Q: The target is ADP-ribose pyrophosphatase YjhB, a NUDIX enzyme from Micromonosporaceae.

Target sequence: MTQVTGARPYAAAGALFQDDAGRVLLVIPTYKQQHDIPGGMVEPGETPRAACEREIREELSLHRTVGRLLVVDSQVYPTGDDILLFIFDGGELSPDERDSLAPDGVEISGFHFAAPETLDRFVPGDFASRLVNAVAARRSGDTFDLDKGRRTCA

Starting minibinder: SRKYPLPVRVNGKEYRAVVPATKTTDEGIREAIRKANPDISDEDLEKAFDLVQQMIDFMMKLL

Modelled complex:
């Protein structure tokens, strides 16, 4: 018997990587049509940052300490359960780093760099909005709290 | 690895399944539910499966 008196959101964490032209790194999953960013669910006992760095190693074969938090997005499952989605600054990928990226071959089949204005062609609407805001946060030095991909008015 | 936590409630009881993103077939979903809930009845398993199946497409767009 477990009583829960406060919100217990799930968490996921991903990283925004950009190339020197400002294009956003997307991963191409083997298991769905839409593209994604490097990342995944936060596991018990893990911080969002640690989860993000773990998934980067797994998906990109890249050891990266991510920078600051760019956005936190509040979303809701169809069951009514909450999830918080964290995006950290992965930084710029050098040409050499881009050329060295290796997909894991199981969950990720490849990579794609997309201009921020084209993101909605590759990811669904709330996700595209989340990524556009992460790019803006990286540029401005801000961190944004989002509600279903949209900025809030504090 | 990428996984989808899929909390569902059946007959007032919460069942938690963690479905690997690469194993979202009908049997993959049932396996995930049984692994996390080894004493689940067949009736509750099927109700949980129906709920989880409905959520999969939503979660793939979210994550």
């Amino acid at each position: 018997m477990t009583q829960v008196t406060g919100a217990r959101p799930y968490a996921a964490a991903g990283a925004l990587f950009q190339d020197d032209a400002g294009r956003v790194l997307l991963v191409i999953p083997t298991y769905k049509q839409q593209h994604d960013i490097p990342g995944g669910m936060v596991e018990p006992g893990e911080t969002p940052r640690a989860a993000c760095e773990r998934e980067i190693r797994e998906e990109l074969s890249l050891h990266r300490t991510v920078g600051r938090l760019l956005v936190v997005d509040s979303q809701v499952y169809p069951t009514g359960d909450d999830i918080l989605l964290f995006i950290f600054d992965g930084g710029e990928l050098s040409p050499d780093e881009r050329d060295s990226l290796a997909p894991d071959g199981v969950e990720i089949s490849g990579f794609h760099f997309a201009a921020p204005e084209t993101l909605d062609r590759f990811v669904p609407g709330d996700f595209a909005s989340r990524l556009v805001n992460a790019v803006a946060a990286r540029r401005s030095g801000d961190t944004f709290d989002l509600d279903k991909g949209r900025r809030t008015c504090a | 690895s990428r996984k989808y936590p899929l909390p569902v409630r059946v007959n007032g009881k919460e069942y938690r399944a963690v479905v690997p993103a690469t194993k979202t077939t009908d049997e993959g979903i049932r396996e995930a539910i049984r692994k996390a809930n080894p004493d689940i009845s067949d009736e509750d398993l099927e109700k949980a499966f129906d709920l989880v199946q409905q959520m999969i497409d939503f979660m793939m767009k979210l994550l």

A: All structures and outcomes here are model predictions, untested by experiment.

Q: Should changing the binder's methionine 60 to lysine make it bind worse?

A: No, predicted binding is about the same. Either side chain, in the second helix, rests against the target's Lys32, and the backbone hydrogen bond to that residue survives. The starting design remains the parent, the best so far, on which each step builds.

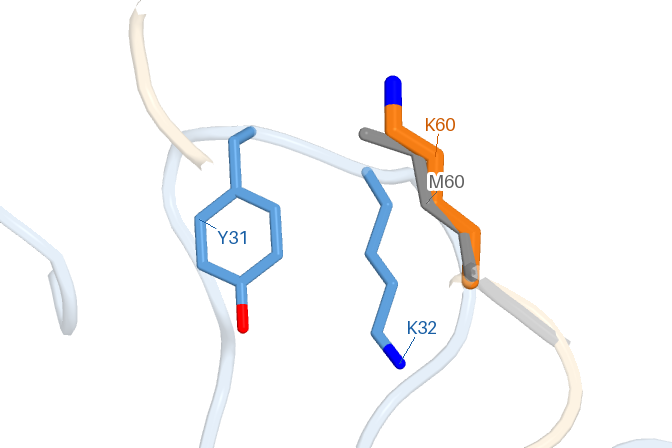
Methionine 60 to lysine near Tyr31 and Lys32, with the old side chain gray, the new orange and target residues blue. Only one of the repeated predictions is pictured each time, with dashes for its possible hydrogen bonds; some don't hold up in repeat predictions, and the text doesn't count them.

Q: With leucine 62 changed to glycine, would binding get stronger?

A: No, it is predicted to weaken. Leu62, late in that helix, lies against the target's Gln75 and Leu85. Glycine has no side chain to fill that space, and contacts gained elsewhere apparently do not compensate.

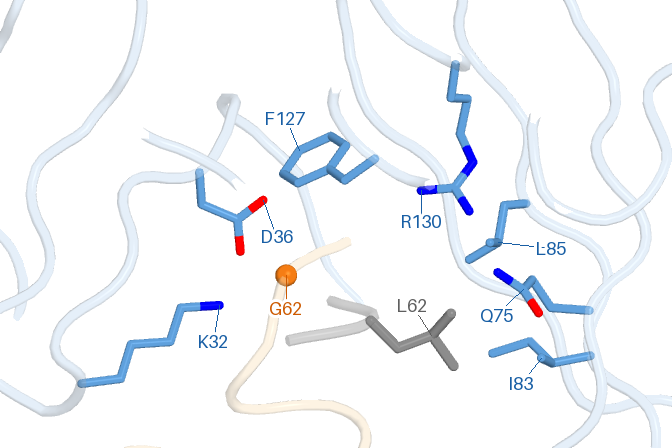
Leucine 62 to glycine, with target Gln75 and Leu85.

Q: Is complex formation favored by arginine 2 to threonine plus leucine 63 to glutamate?

A: It is strongly disfavored in the prediction, with no reliable pose. In the parent, Arg2 forms salt bridges with the target's Asp36 and Glu59, while the terminal Leu63 touches its Ala12 and Met41. Losing the positive charge or putting an acid on a greasy patch could each hurt.

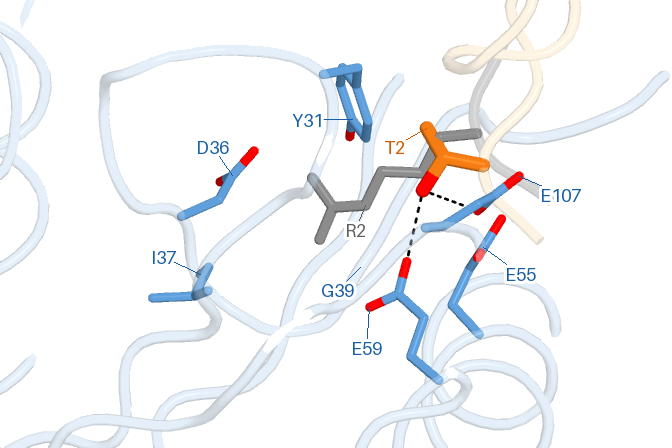
Arginine 2 to threonine, with target Asp36 and Glu59.

Q: What would you expect from alanine 21 to isoleucine with methionine 60 to aspartate?

A: Probably much weaker binding, and the binder's placement becomes uncertain. The parent's Ala21, in a loop, meets the target's Tyr31. Isoleucine might crowd it, or aspartate might unsettle the helix beside the target's Lys32.

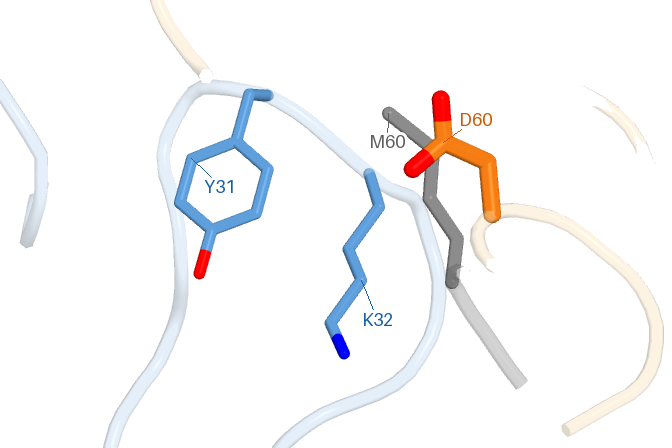
Methionine 60 to aspartate, with target Tyr31 and Lys32.

Q: Should arginine 2 to glutamate alone bind worse than the parent?

A: Yes, far worse by prediction, with no dependable pose. Arginine hydrogen-bonds to the backbone of the target's Ile37 and Gly39 and pairs with nearby acids. Glutamate would likely be repelled there.

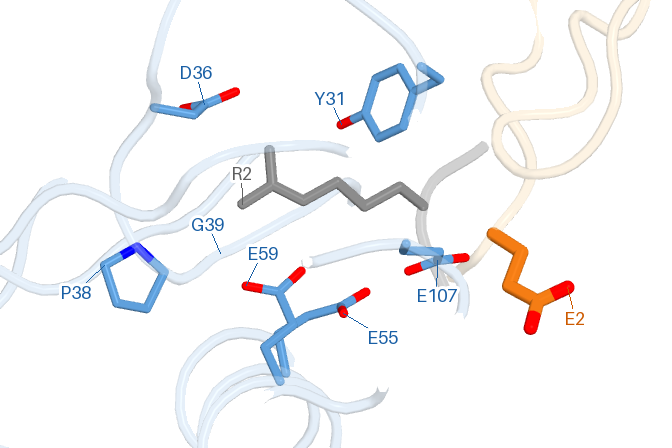
Arginine 2 to glutamate, overlaid on the parent's pose, with target Asp36, Gly39 and Glu59.

Q: Would serine 1 to alanine with tyrosine 4 to arginine strengthen binding?

A: No, it is expected to weaken, and the pose is unresolved. The parent's Ser1 bonds to the target's Glu58 through backbone, and Tyr4, in the first strand, only grazes the target's Tyr31. These contacts do not explain the loss.

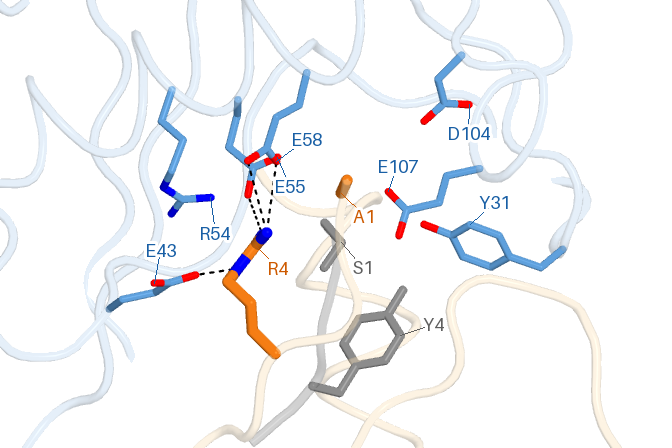
Serine 1 to alanine and tyrosine 4 to arginine, with target Tyr31 and Glu58.

Q: Does lysine 3 to proline favor the complex?

A: The prediction strongly disfavors it and settles on no pose. Proline cannot keep Lys3's salt bridge to the target's Glu43, and may distort the strand beside the binder's Arg2.

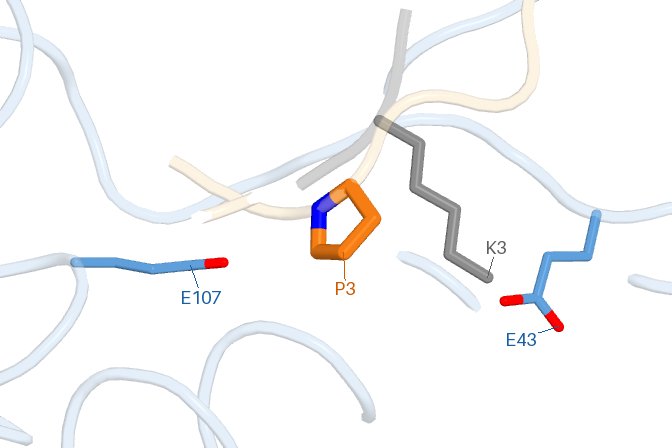
Lysine 3 to proline, with target Glu43 and Glu107.

Q: What might arginine 2 to proline with arginine 16 to lysine do?

A: Probably weaken binding greatly, leaving no trustworthy pose. The binder's Arg16, in the second strand, has no steady target contact, so losing Arg2's salt bridges and hydrogen bonds is the likelier cause.

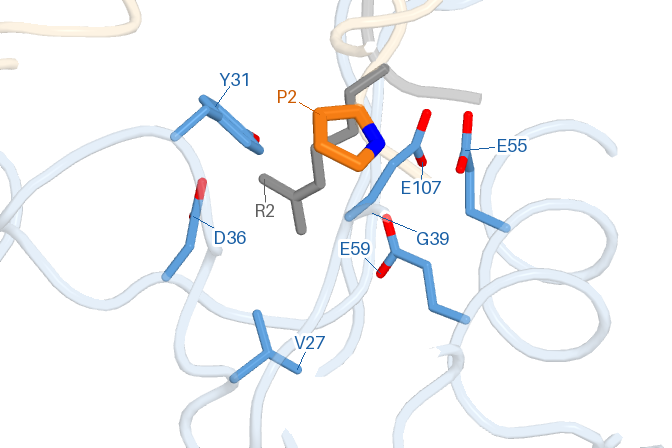
Arginine 2 to proline, with target Asp36, Gly39 and Glu59.

Q: Should arginine 16 to leucine with leucine 62 to phenylalanine bind worse?

A: Yes, much worse in the model, which cannot place the binder securely. A ring may be too bulky for Leu62's spot against the target's Gln75 and Leu85, though the other change could disturb the binder's fold.

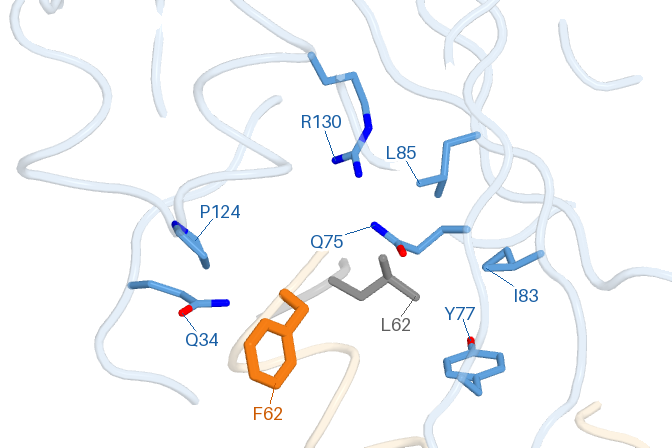
Leucine 62 to phenylalanine, with target Gln75 and Leu85.

Q: Would methionine 59 to tyrosine with leucine 63 to proline tighten binding?

A: No, it is predicted to weaken sharply, without a clear pose. The parent's Met59 leans on the target's Tyr77, and Leu63 makes a backbone hydrogen bond to its Lys32. Proline could disrupt that arrangement, or tyrosine could fit poorly.

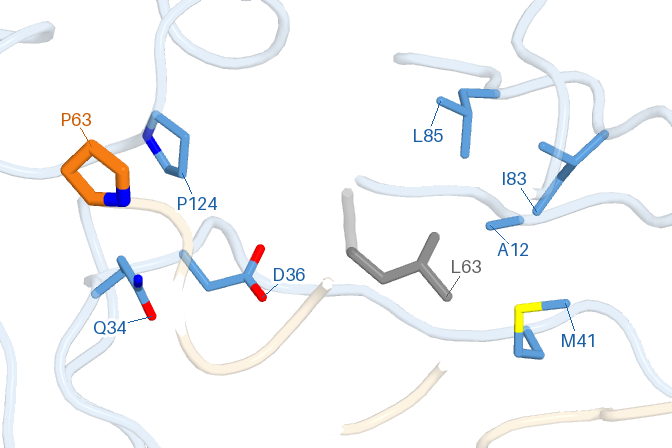
Leucine 63 to proline, overlaid on the parent's pose, with target Ala12 and Met41.

Q: Is the complex favored by phenylalanine 58 to histidine plus leucine 63 to histidine?

A: It is predicted to be disfavored, and the pose is doubtful. Phe58, in the second helix, covers the target's Val76, Tyr77 and Pro78. Both changes put polar rings on nonpolar surfaces, so either may contribute.

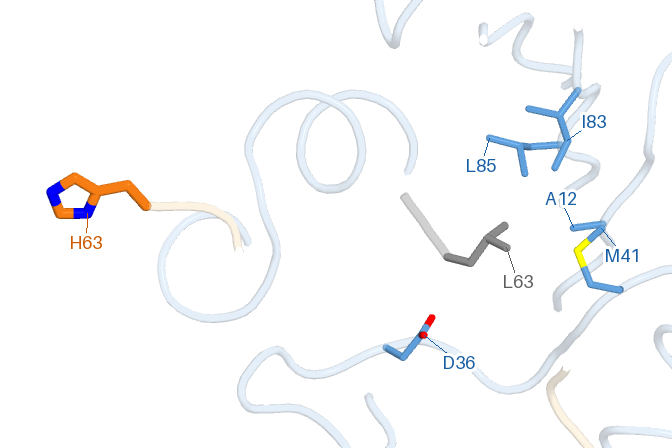
Leucine 63 to histidine, overlaid on the parent's pose, with target Ala12 and Met41.

Q: What do you expect from phenylalanine 58 to alanine?

A: Probably weaker binding. Alanine makes no steady contact where the ring lay, and the binder's Leu63 also leaves the target's Met41. The ring seems to help seat the helix.

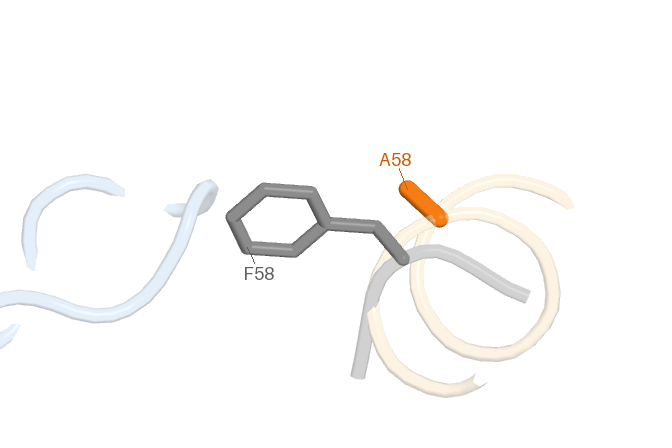
Phenylalanine 58 to alanine, with the old binder overlaid on the new pose and no target residue close enough to draw.

Q: Should threonine 22 to phenylalanine with leucine 63 to histidine bind worse?

A: Yes, far worse as modelled, with no convincing pose. The parent's Thr22, in a loop, touches the target's Glu107, where a large ring may not fit. Histidine again replaces a hydrophobic terminal residue, so the cause is ambiguous.

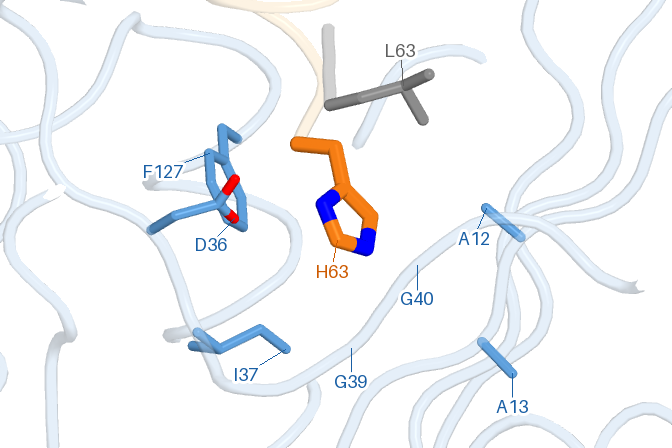
Leucine 63 to histidine, with target Ala12, Asp36 and Phe127.

Q: Would proline 7 to glycine with leucine 63 to methionine strengthen binding?

A: Yes, predicted binding gets much stronger, and this becomes the parent. In the first strand, Gly7 trades proline's packing on the target's Tyr10 for a backbone hydrogen bond to it. Met63 keeps the target's Ala12 and reaches its Gly40 and Leu85, giving up Met41 and the bond to Lys32. A freed backbone amide and a flexible hydrophobic side chain may both help, but neither change is tried alone.

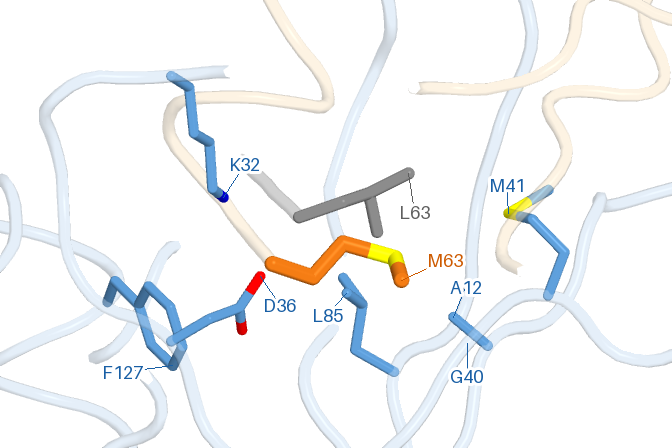
Leucine 63 to methionine, with target Ala12, Gly40 and Leu85.

Q: Does alanine 21 to glutamine plus leucine 62 to arginine favor the complex?

A: The pair is strongly disfavored in the prediction. Gln21 adds a hydrogen bond to the target's Tyr31. However, Arg62 merely brushes the target's Pro124, losing leucine's contact with Gln75 and backbone bond to Arg130. The binder's Met63 also leaves the target's Ala12, suggesting a displaced helix end.

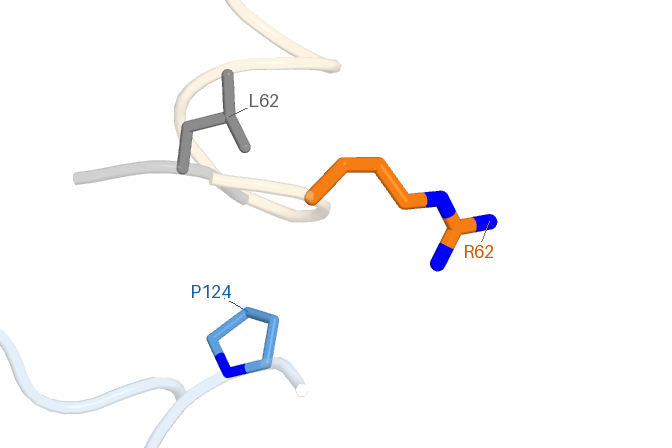
Leucine 62 to arginine, with the old binder overlaid on the new pose, near target Pro124.

Q: What would methionine 59 to phenylalanine do?

A: Probably strengthen binding, and it is carried forward. In this parent, Met59 touches the target's Tyr77 and Ile83. Phenylalanine keeps Ile83 and exchanges Tyr77 for Ala12 and Met41, plausibly filling that hydrophobic patch better.

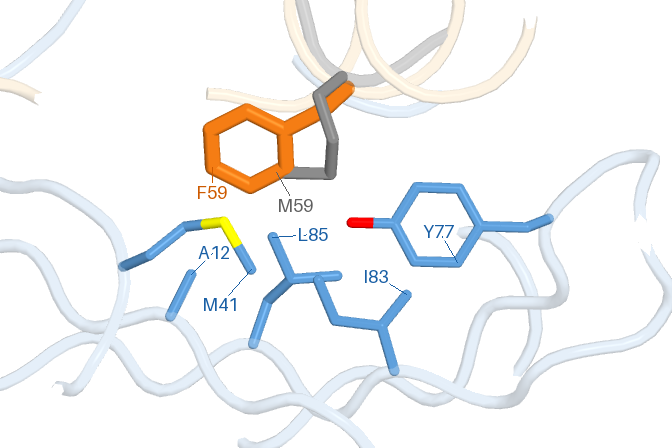
Methionine 59 to phenylalanine, with target Ala12, Met41, Tyr77 and Ile83.

Q: Should leucine 6 to histidine bind worse?

A: No, it is predicted to bind better, and joins the parent. In the first strand, His6 retains leucine's contacts with the target's Tyr10 and Met41, and adds packing and a hydrogen bond with its Tyr77. A ring with polar nitrogens seems to suit these tyrosines.

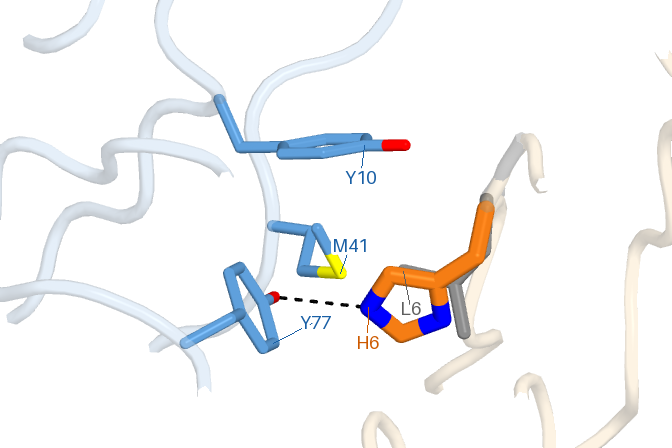
Leucine 6 to histidine, with target Tyr10, Met41 and Tyr77.

Q: Would alanine 21 to arginine with phenylalanine 59 to methionine strengthen binding?

A: No, it is expected to weaken. Arg21 gains salt bridges with the target's Glu55, Glu59 and Glu107, but the binder's Arg2 loses its bonds to the target's Asp36 and Ile37, so the arginines may compete. Met59 also lacks phenylalanine's contact with the target's Ala12, and that reversal alone might account for the loss.

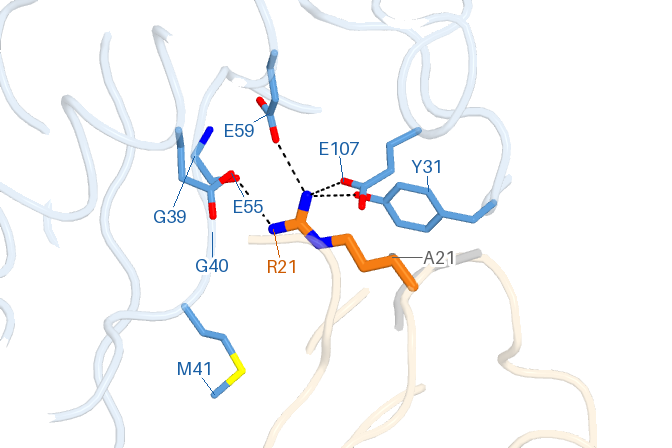
Alanine 21 to arginine, with target Glu55, Glu59 and Glu107.

Q: Is the complex favored by arginine 2 to glycine?

A: It is disfavored in the prediction. Glycine only skims the target's Glu107, abandoning the salt bridges to its Asp36 and Glu59. Even this improved parent appears to rely on arginine.

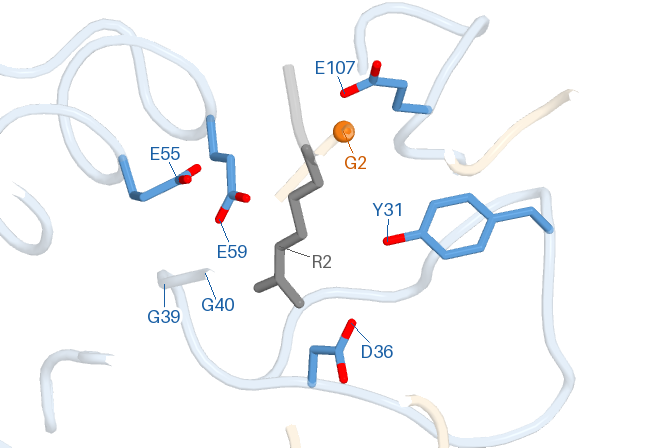
Arginine 2 to glycine, with target Asp36, Glu59 and Glu107.

Q: Which design is best overall?

A: The one carrying leucine 6 to histidine, proline 7 to glycine, methionine 59 to phenylalanine and leucine 63 to methionine. It has a confidently modelled interface and is predicted to bind far better than the start.

Its sequence: SRKYPHGVRVNGKEYRAVVPATKTTDEGIREAIRKANPDISDEDLEKAFDLVQQMIDFFMKLM

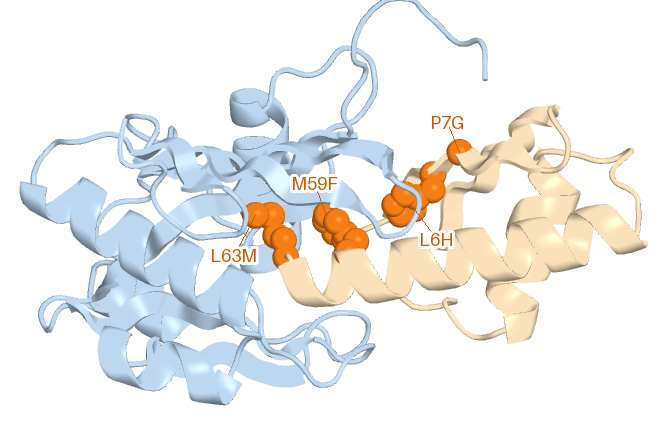
The whole final complex, target pale blue and binder pale orange, with changed side chains as orange spheres.

Q: What does this target want from a binder?

A: The predictions favor arginine at binder position 2, facing the target's Asp36 and Glu59, and lysine at 3, facing its Glu43. Along the strand, they favor histidine at 6 against the target's tyrosines, and possibly glycine at 7. The helix and its tip do best with hydrophobic side chains: phenylalanine at 58 and 59, leucine at 62 and methionine at 63, the last supported only alongside Gly7. Position 60 tolerates lysine.

They argue against replacing Arg2, putting proline at 3, or trimming 58 or 62. From paired changes only, they also caution against larger residues at 21, 22 or 62, and polar residues or proline at 63.